Q: The target is the translation elongation factor EFTu-like domain-containing protein from Actinoallomurus, and the binder is a nanobody. Both are numbered sequentially along the chains shown, not by an antibody scheme. How does the starting design sit?
Target: MSTHDFHFVVERVFGIAGRGTVAVGTLVSGQVTSGDTVCLHTDAGIVRVDDVWVELTGAGTDRLALLFRGLTKEDLLPGTIVRSCRD
Starting nanobody: EVQLQASGGGFVQPGGSLRLSCAASGATSGIIWTGWFRQAPGKEREFVSAIVLLFGGSHYYADSVKGRFTISRDNSKNTVYLQMNSLRAEDTATYYCAWDDLLSRGSDYYYWGQGTQVTVSS

In silico complex, binder last:
Amino acid sequence: MSTHDFHFVVERVFGIAGRGTVAVGTLVSGQVTSGDTVCLHTDAGIVRVDDVWVELTGAGTDRLALLFRGLTKEDLLPGTIVRSCRD
Amino acid sequence: EVQLQASGGGFVQPGGSLRLSCAASGATSGIIWTGWFRQAPGKEREFVSAIVLLFGGSHYYADSVKGRFTISRDNSKNTVYLQMNSLRAEDTATYYCAWDDLLSRGSDYYYWGQGTQVTVSS
């Protein structure tokens, strides 16, 4: 369930074998918590992804990493917008 | 700016061991991963091993080095090590350490150190 208007822009993507796909990028607004469901806004449409894990960096940066266990690198491109799922 | 210093290469006989070191200096917050690549003359650079620091940390190895090489990190010294055991002639290469962090921007976000030569010959 979305808790706030989350807006994150994917900048870099890499895979972790056996773990999933990591997106590193900029948190534009809102917040996200590990375990949340988010929606990827892609050219092919909106993709709902459950159980996203979040790692925040220290030092007051607006950059963070998201781990998507069910996605591959091919599912996620730089420039992809990640938002709250609004139903 | 991050600067990387790789060292520890040398000449060794097959079956021998070497330990490579990669020391990082400069701004080192937000590290995503660090690791080792190698390049033999006339070949493409290939992945050897990495530590991913995000999401509880993970260690990765190319199939050709699994069970023989061990990557480790000393957080207090910002230093990454590659312990290379049971060395073979095909391990001969220049070894490069590489580093990625959350603050990097632009098209080339890997930081590379100067290489250190490893030569395995009988």

A: All three CDRs meet the target, mostly on its strands. In CDR2, binder Phe55 is the broadest contact: it lies among target Val22, Trp53, Val54, Glu55, Ala65, Leu66 and Leu67, and its backbone hydrogen-bonds to Arg19 and Glu55. In CDR1, Ile32 touches target Phe14 and Val24. In CDR3, Asp100 forms a salt bridge with target Arg12, Leu102 rests on Val24 and Thr57, and Arg105 lies over Arg63 despite the like charge. The structures and the outcomes alike are model predictions; no experiment has tested any of them.

Q: The first candidate is V52I/L54G/S104I, with two substitutions in CDR2 and one in CDR3. How does it compare with the starting design?

A: It ranks about the same, so the starting design remains the running best. Ile52 and Gly54 keep only light contact where Val52 met target Ile16 and Leu54 met Glu55. Ile104 fits more closely against Arg12 than Ser104 did, and its backbone bonds to Arg12 and Arg63. These gains and losses plausibly offset each other.

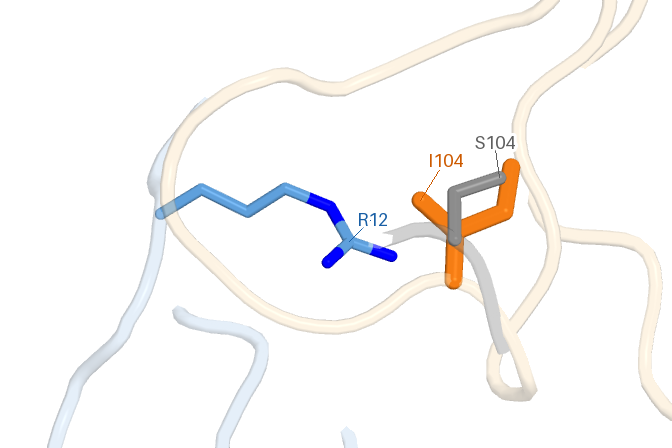
S104I beside target Arg12, with the old side chain in gray, the new one in orange and the target in blue. Dashes in these pictures mark polar contacts in a single prediction; the text follows the consensus of the predictions, so the two can differ.

Q: Next is L102Q/R105W, both in CDR3. Does exchanging a greasy residue for a polar one, and a charged one for an aromatic, matter?

A: Predicted binding is essentially unchanged, and the substitutions are not kept. Gln102 gives up Leu102's contact with target Val24 but stays on Thr57 and adds a hydrogen bond there. Trp105 leaves Arg63 and rests against Glu11 instead. One polar contact may be making up for a lost greasy one.

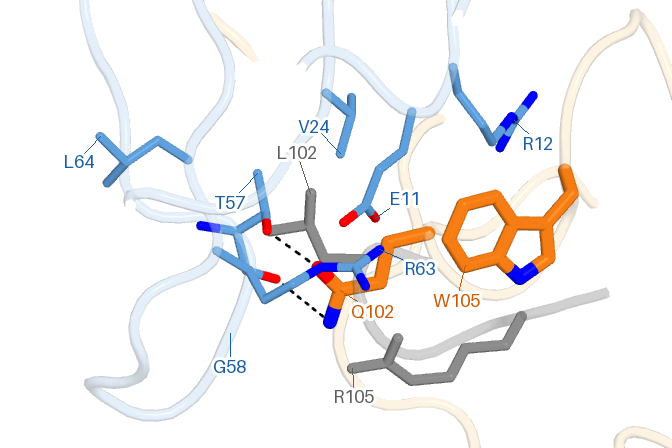
L102Q and R105W, with target Glu11, Arg12, Val24, Thr57, Gly58, Arg63 and Leu64.

Q: What about F55Y/L102V/S104D, which touches the broad Phe55 contact and two CDR3 positions?

A: This candidate ranks worse, and the running best stands. The model offers no trustworthy placement for it, so its new contacts can't be read. At stake are Phe55's wide greasy contact and Leu102's hold on target Val24 and Thr57; Ser104 only grazes Arg12. Valine is shorter than leucine and may reach less well, but the three effects can't be separated.

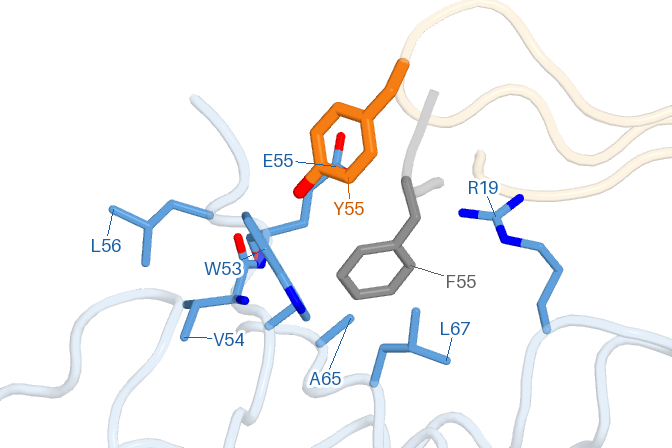
F55Y laid onto the earlier pose, with target Arg19, Trp53, Val54, Glu55, Leu56, Ala65 and Leu67.

Q: Then L102D/L103F, neighbors in CDR3. Leu103 only brushes target Thr61 at this point. What happens?

A: The pair is predicted to bind worse and is dropped. Again there is no reliable pose. Leu102 sits against Val24 and Thr57, and a charged aspartate is probably a poor replacement for a greasy side chain beside valine. How much L103F contributes is unknown.

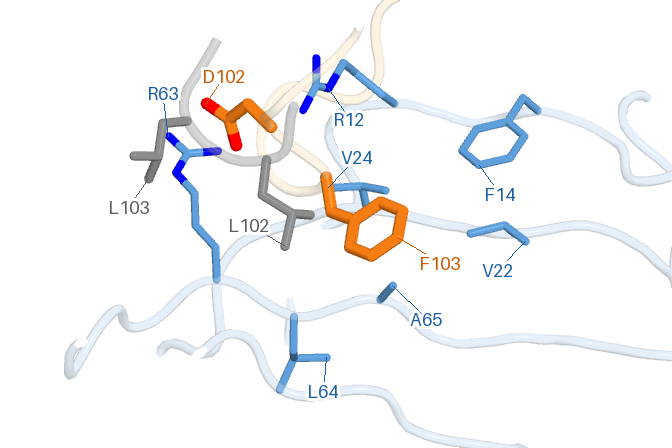
L102D and L103F laid onto the earlier pose, with target Arg12, Phe14, Val22, Val24, Arg63, Leu64 and Ala65.

Q: How does L54V/F55E/L103K fare, with two substitutions in CDR2 and one in CDR3?

A: Worse again in the predicted ranking, so the starting design is still the running best. The placement is too uncertain to show what the new residues touch. Phe55 lies among greasy target residues and near Glu55, so a negative glutamate there is likely unwelcome on both counts. The other two substitutions may contribute as well.

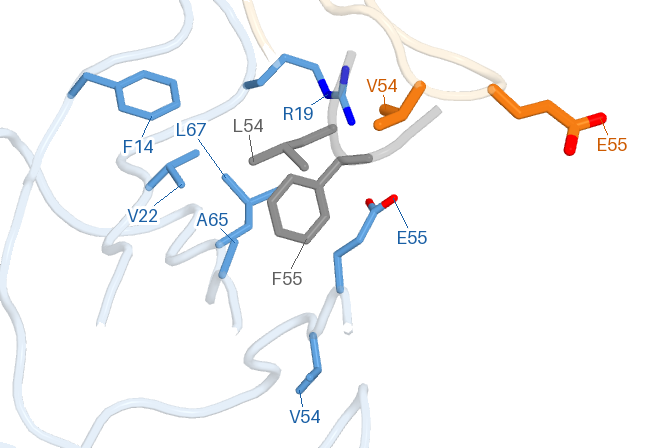
L54V and F55E laid onto the earlier pose, with target Phe14, Arg19, Val22, Val54, Glu55, Ala65 and Leu67.

Q: G30H/W33R moves to CDR1. Gly30 lightly touches target Thr57, and Trp33 has no steady contact. Is there anything to gain?

A: Predicted binding is stronger, and this candidate becomes the running best. Arg33 now lies against target Phe14, although it also comes near the like-charged Arg12. His30 makes no steady contact. Leu54 gains Ala65, while Ile32 loses Val24. Arginine's long side chain may be what reaches Phe14, but the two substitutions are not tested apart.

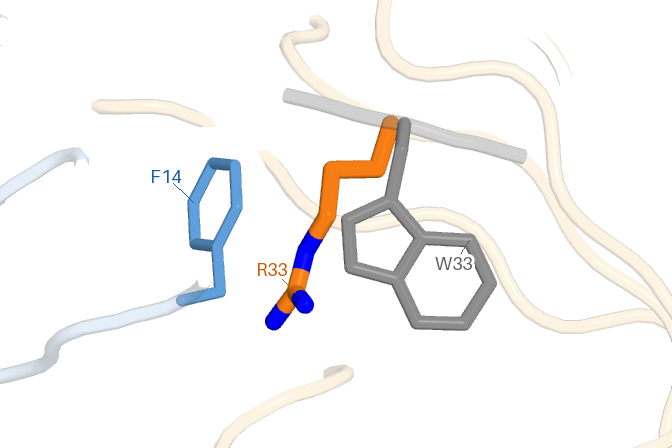
W33R beside target Phe14.

Q: With Arg33 now in place, what does R33F/L54G/S58Q do across CDR1 and CDR2?

A: It ranks far worse and is rejected. The running best has Arg33 on target Phe14, Leu54 on Glu55 and Ala65, and Ser58 just reaching Ile16. No dependable pose shows what replaces them. Glycine has no side chain with which to keep Leu54's contacts, which may be part of the loss; the shares of R33F and S58Q remain open.

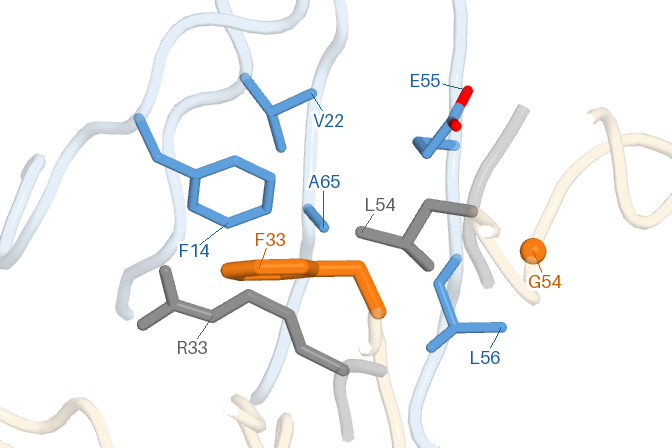
R33F and L54G, with target Phe14, Val22, Glu55, Leu56 and Ala65.

Q: And S104D/G106K in CDR3, which adds one negative and one positive charge?

A: The ranking barely moves, and the running best is kept. The backbone at 104 switches its hydrogen bond from target Arg63 to Arg12. Lys106 touches Arg12 as lightly as Gly106 did, while the unchanged Asp108 gains a salt bridge with Arg12. The contacts are rearranged without a clear predicted benefit.

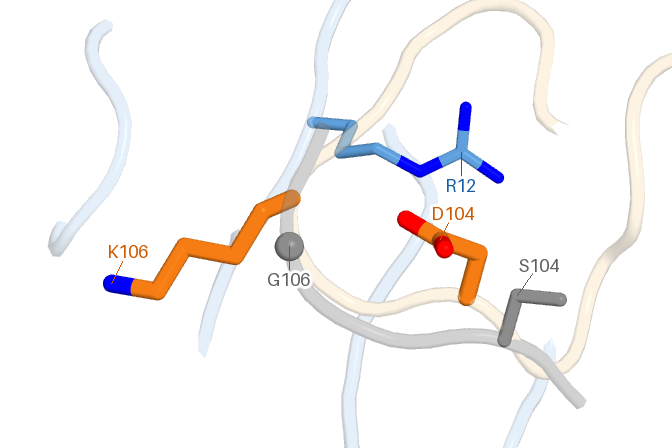
S104D and G106K beside target Arg12.

Q: R33D/R105K reverses a charge in CDR1 and keeps one in CDR3. Is that tolerated?

A: No: predicted binding is far weaker, and the running best stands. Arg105 has a rich role here, with salt bridges to target Glu11 and Asp62 and a hydrogen bond to Thr26, while Arg33 covers Phe14. Lysine keeps the positive charge but has fewer hydrogen-bonding groups, and aspartate is shorter than arginine. Either could hurt, and without a confident pose the blame can't be divided.

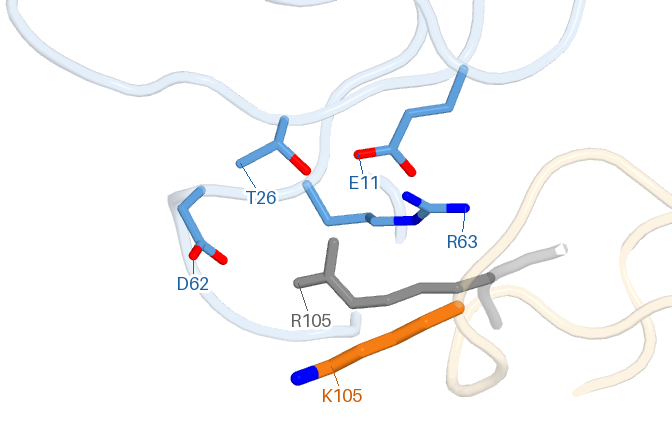
R105K, with target Glu11, Thr26, Asp62 and Arg63.

Q: What if two CDR3 aspartates go at once, as in D100T/D108Y?

A: This one ranks far worse and isn't carried forward. Asp100 forms a salt bridge with target Arg12, and the backbone of Asp108 hydrogen-bonds to the same residue. Threonine has no charge to pair with Arg12, a likely part of the loss. The new pose is unreliable, so the effect of D108Y is unclear.

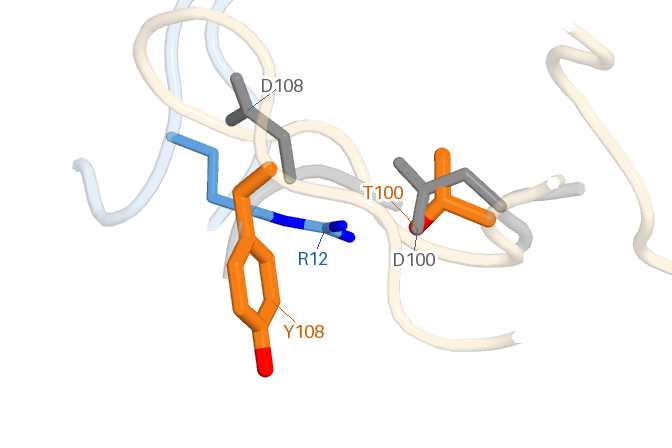
D100T and D108Y laid onto the earlier pose, with target Arg12.

Q: R33V/F55H puts a small greasy residue in CDR1 and a more polar ring in CDR2. Better or worse?

A: Far worse by prediction, so nothing changes in the running best. Arg33 lies on target Phe14, and Phe55 still fills its broad greasy site. Valine is much shorter than arginine, and histidine is more polar than phenylalanine; both may cost contact. With no confident placement, neither can be singled out.

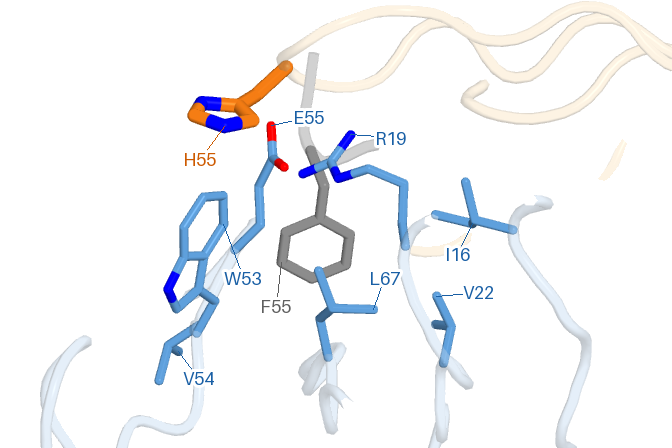
F55H laid onto the earlier pose, with target Ile16, Arg19, Val22, Trp53, Val54, Glu55 and Leu67.

Q: L54R/S104R adds two arginines, one in CDR2 and one in CDR3. What do they do?

A: The candidate is predicted to bind better and becomes the running best. Arg54 stays on target Glu55, where opposite charges may help, but loses Ala65. The backbone of residue 104 now bonds to Arg12 as well as Arg63. Val52 loses Ile16 and Phe55 loses Val54, so the contacts explain the gain only in part.

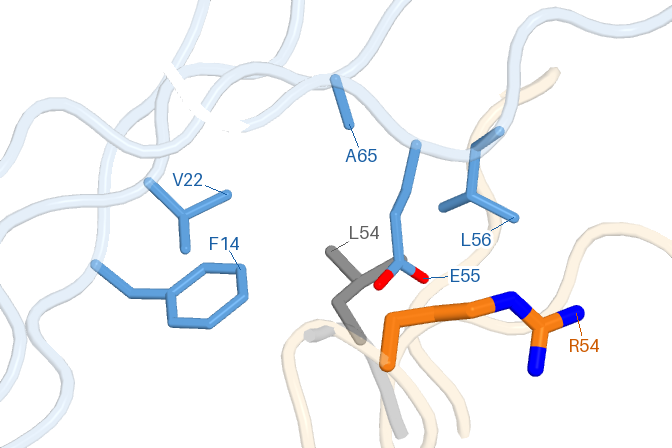
L54R, with target Phe14, Val22, Glu55, Leu56 and Ala65.

Q: Does R104F/Y110K, both in CDR3, improve on that?

A: It ranks far worse, and the running best stays. Arg104 holds target Arg12 and Arg63 through its backbone, whereas Tyr110 has no steady contact. The pose can't be trusted, and because those bonds come from the backbone, side-chain chemistry alone doesn't explain the drop.

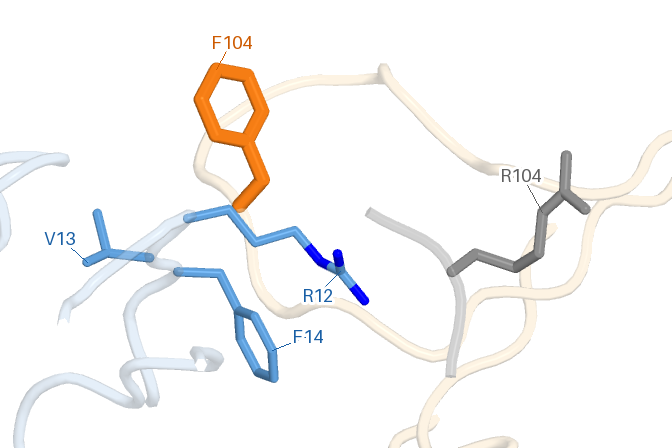
R104F laid onto the earlier pose, with target Arg12, Val13 and Phe14.

Q: R54Y/F55Y/Y109E places two tyrosines side by side in CDR2 and a glutamate in CDR3, where Tyr109 currently has no steady contact. What follows?

A: Predicted binding improves, and this is the new running best. Tyr54 covers target Phe14, Glu55 and Leu56 and hydrogen-bonds to Glu55. Tyr55 keeps Ile16 and Arg19 but gives up much of Phe55's greasy contact. Glu109 forms a salt bridge with Lys73, a natural pairing of opposite charges. Arg105 loses its salt bridge with Glu11, so the gain is a net effect of the trio.

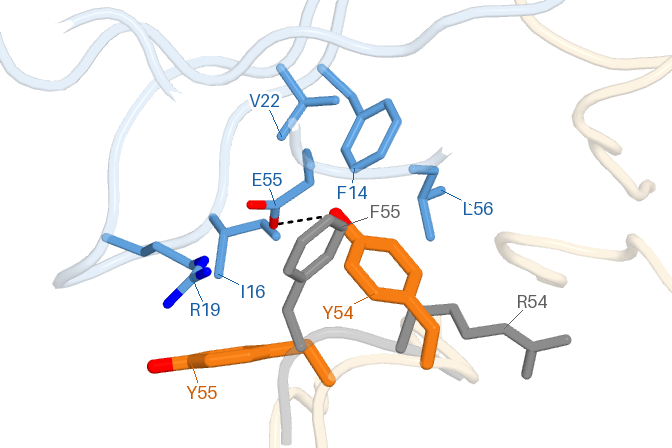
R54Y and F55Y, the old binder laid onto the new pose, with target Phe14, Ile16, Arg19, Val22, Glu55 and Leu56.

Q: Could R33W/R105G work now, restoring the original tryptophan in CDR1 and trimming CDR3?

A: It ranks far worse and is set aside. Arg33 rests on target Phe14, and Arg105 pairs with Asp62 while lying over Arg63. Glycine can supply neither the charge nor the reach of Arg105, a probable cost. No clear pose reveals how Trp33 settles.

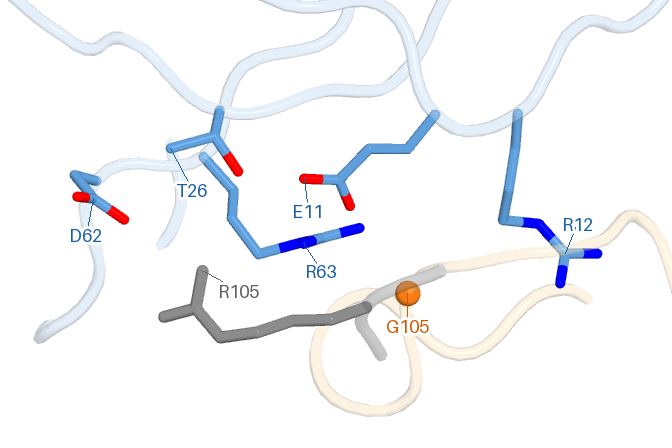
R105G, with target Glu11, Arg12, Thr26, Asp62 and Arg63.

Q: Next, Y54V/D100W, one substitution in CDR2 and one in CDR3?

A: Predicted binding is far weaker, so the running best holds. Tyr54's contacts with Phe14, Glu55 and Leu56 are at risk, as is Asp100's salt bridge with Arg12. Valine can't make the side-chain hydrogen bond, and tryptophan carries no charge. Both losses are plausible causes, though the pose is too uncertain to confirm them.

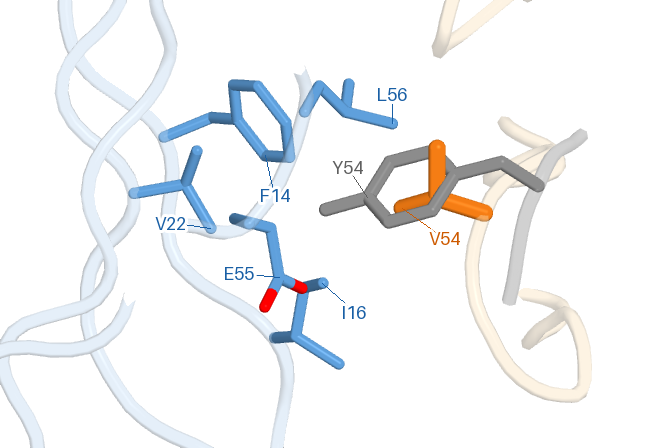
Y54V laid onto the earlier pose, with target Phe14, Ile16, Val22, Glu55 and Leu56.

Q: And Y54G/G106S? The backbone of Gly106 now bonds to target Glu11 and Arg12.

A: Also far worse in the ranking, and not adopted. Glycine removes the whole Tyr54 side chain, and with it, most likely, the contacts on Phe14, Glu55 and Leu56. Whether serine disturbs the backbone bonds at 106 can't be told from so unsure a placement.

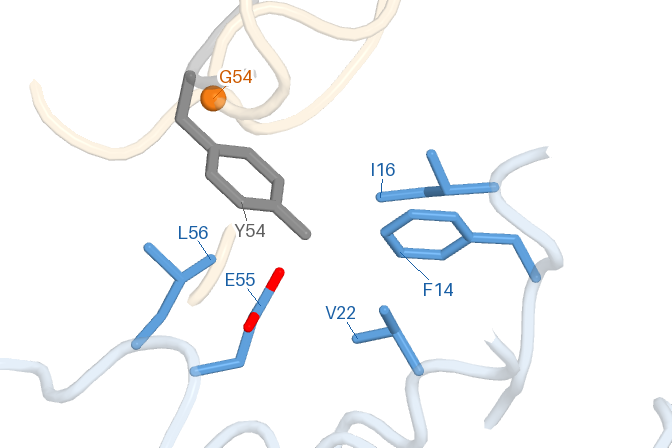
Y54G laid onto the earlier pose, with target Phe14, Ile16, Val22, Glu55 and Leu56.

Q: Last, V52W/R104N enlarges a CDR2 residue and shortens a CDR3 one. Does the interface adapt?

A: Not well: it ranks far worse, although this time the contacts can be read. Trp52 reaches target Phe14 as well as Ile16, and Asn104 keeps its backbone bonds to Arg12 and Arg63. Elsewhere, Ile32 loses Phe14, Tyr54 loses its hydrogen bond to Glu55, and Tyr60 loses its bond to the backbone of Ala17. Trp52's bulk may disturb its neighbors, but the contacts don't fully account for so large a drop.

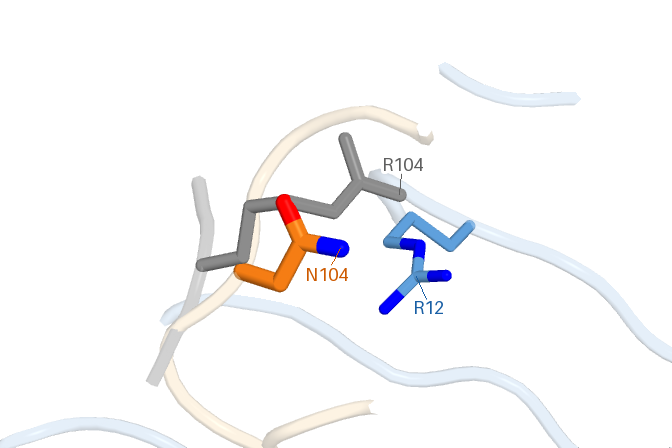
R104N beside target Arg12.

Q: Which design finishes as the overall best?

A: It is the one carrying G30H/W33R/L54Y/F55Y/S104R/Y109E relative to the start. It ranks far better than the starting design, and its predicted interface is moderately confident.
Final nanobody: EVQLQASGGGFVQPGGSLRLSCAASGATSHIIRTGWFRQAPGKEREFVSAIVLYYGGSHYYADSVKGRFTISRDNSKNTVYLQMNSLRAEDTATYYCAWDDLLRRGSDEYYWGQGTQVTVSS

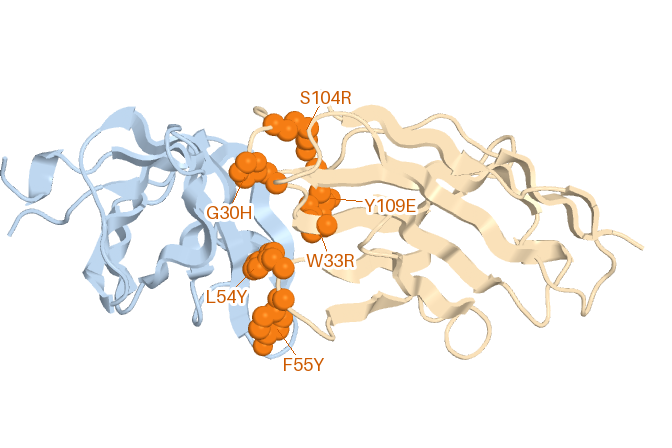
The whole final complex, with the target in pale blue, the binder in pale orange and the side chains that differ from the start as orange spheres.

Q: What does this target want from a binder?

A: The predictions favor a greasy and aromatic center ringed by matched charges. At 54, tyrosine suits target Phe14, Glu55 and Leu56; arginine also ranks well, while later candidates with glycine or valine fall far behind. At 55, keep an aromatic ring: phenylalanine and tyrosine both appear in favored designs, whereas those with glutamate or histidine rank worse. At 33, arginine over Phe14 is favored, and every later candidate that replaces it does far worse.

In CDR3, keep Asp100 for target Arg12 and Arg105 for Asp62, and use Glu109 to meet Lys73. Arg105 looks more important in the later designs, since tryptophan there makes little difference at the start. At 102, leucine is the safe choice: glutamine is tolerated, but candidates with aspartate or valine rank worse. At 104, arginine is favored, though its visible hydrogen bonds come from the backbone. Avoid bulk at 52, with some doubt. Nearly all these substitutions are tested in company, so each lesson is a lead rather than a proven single effect.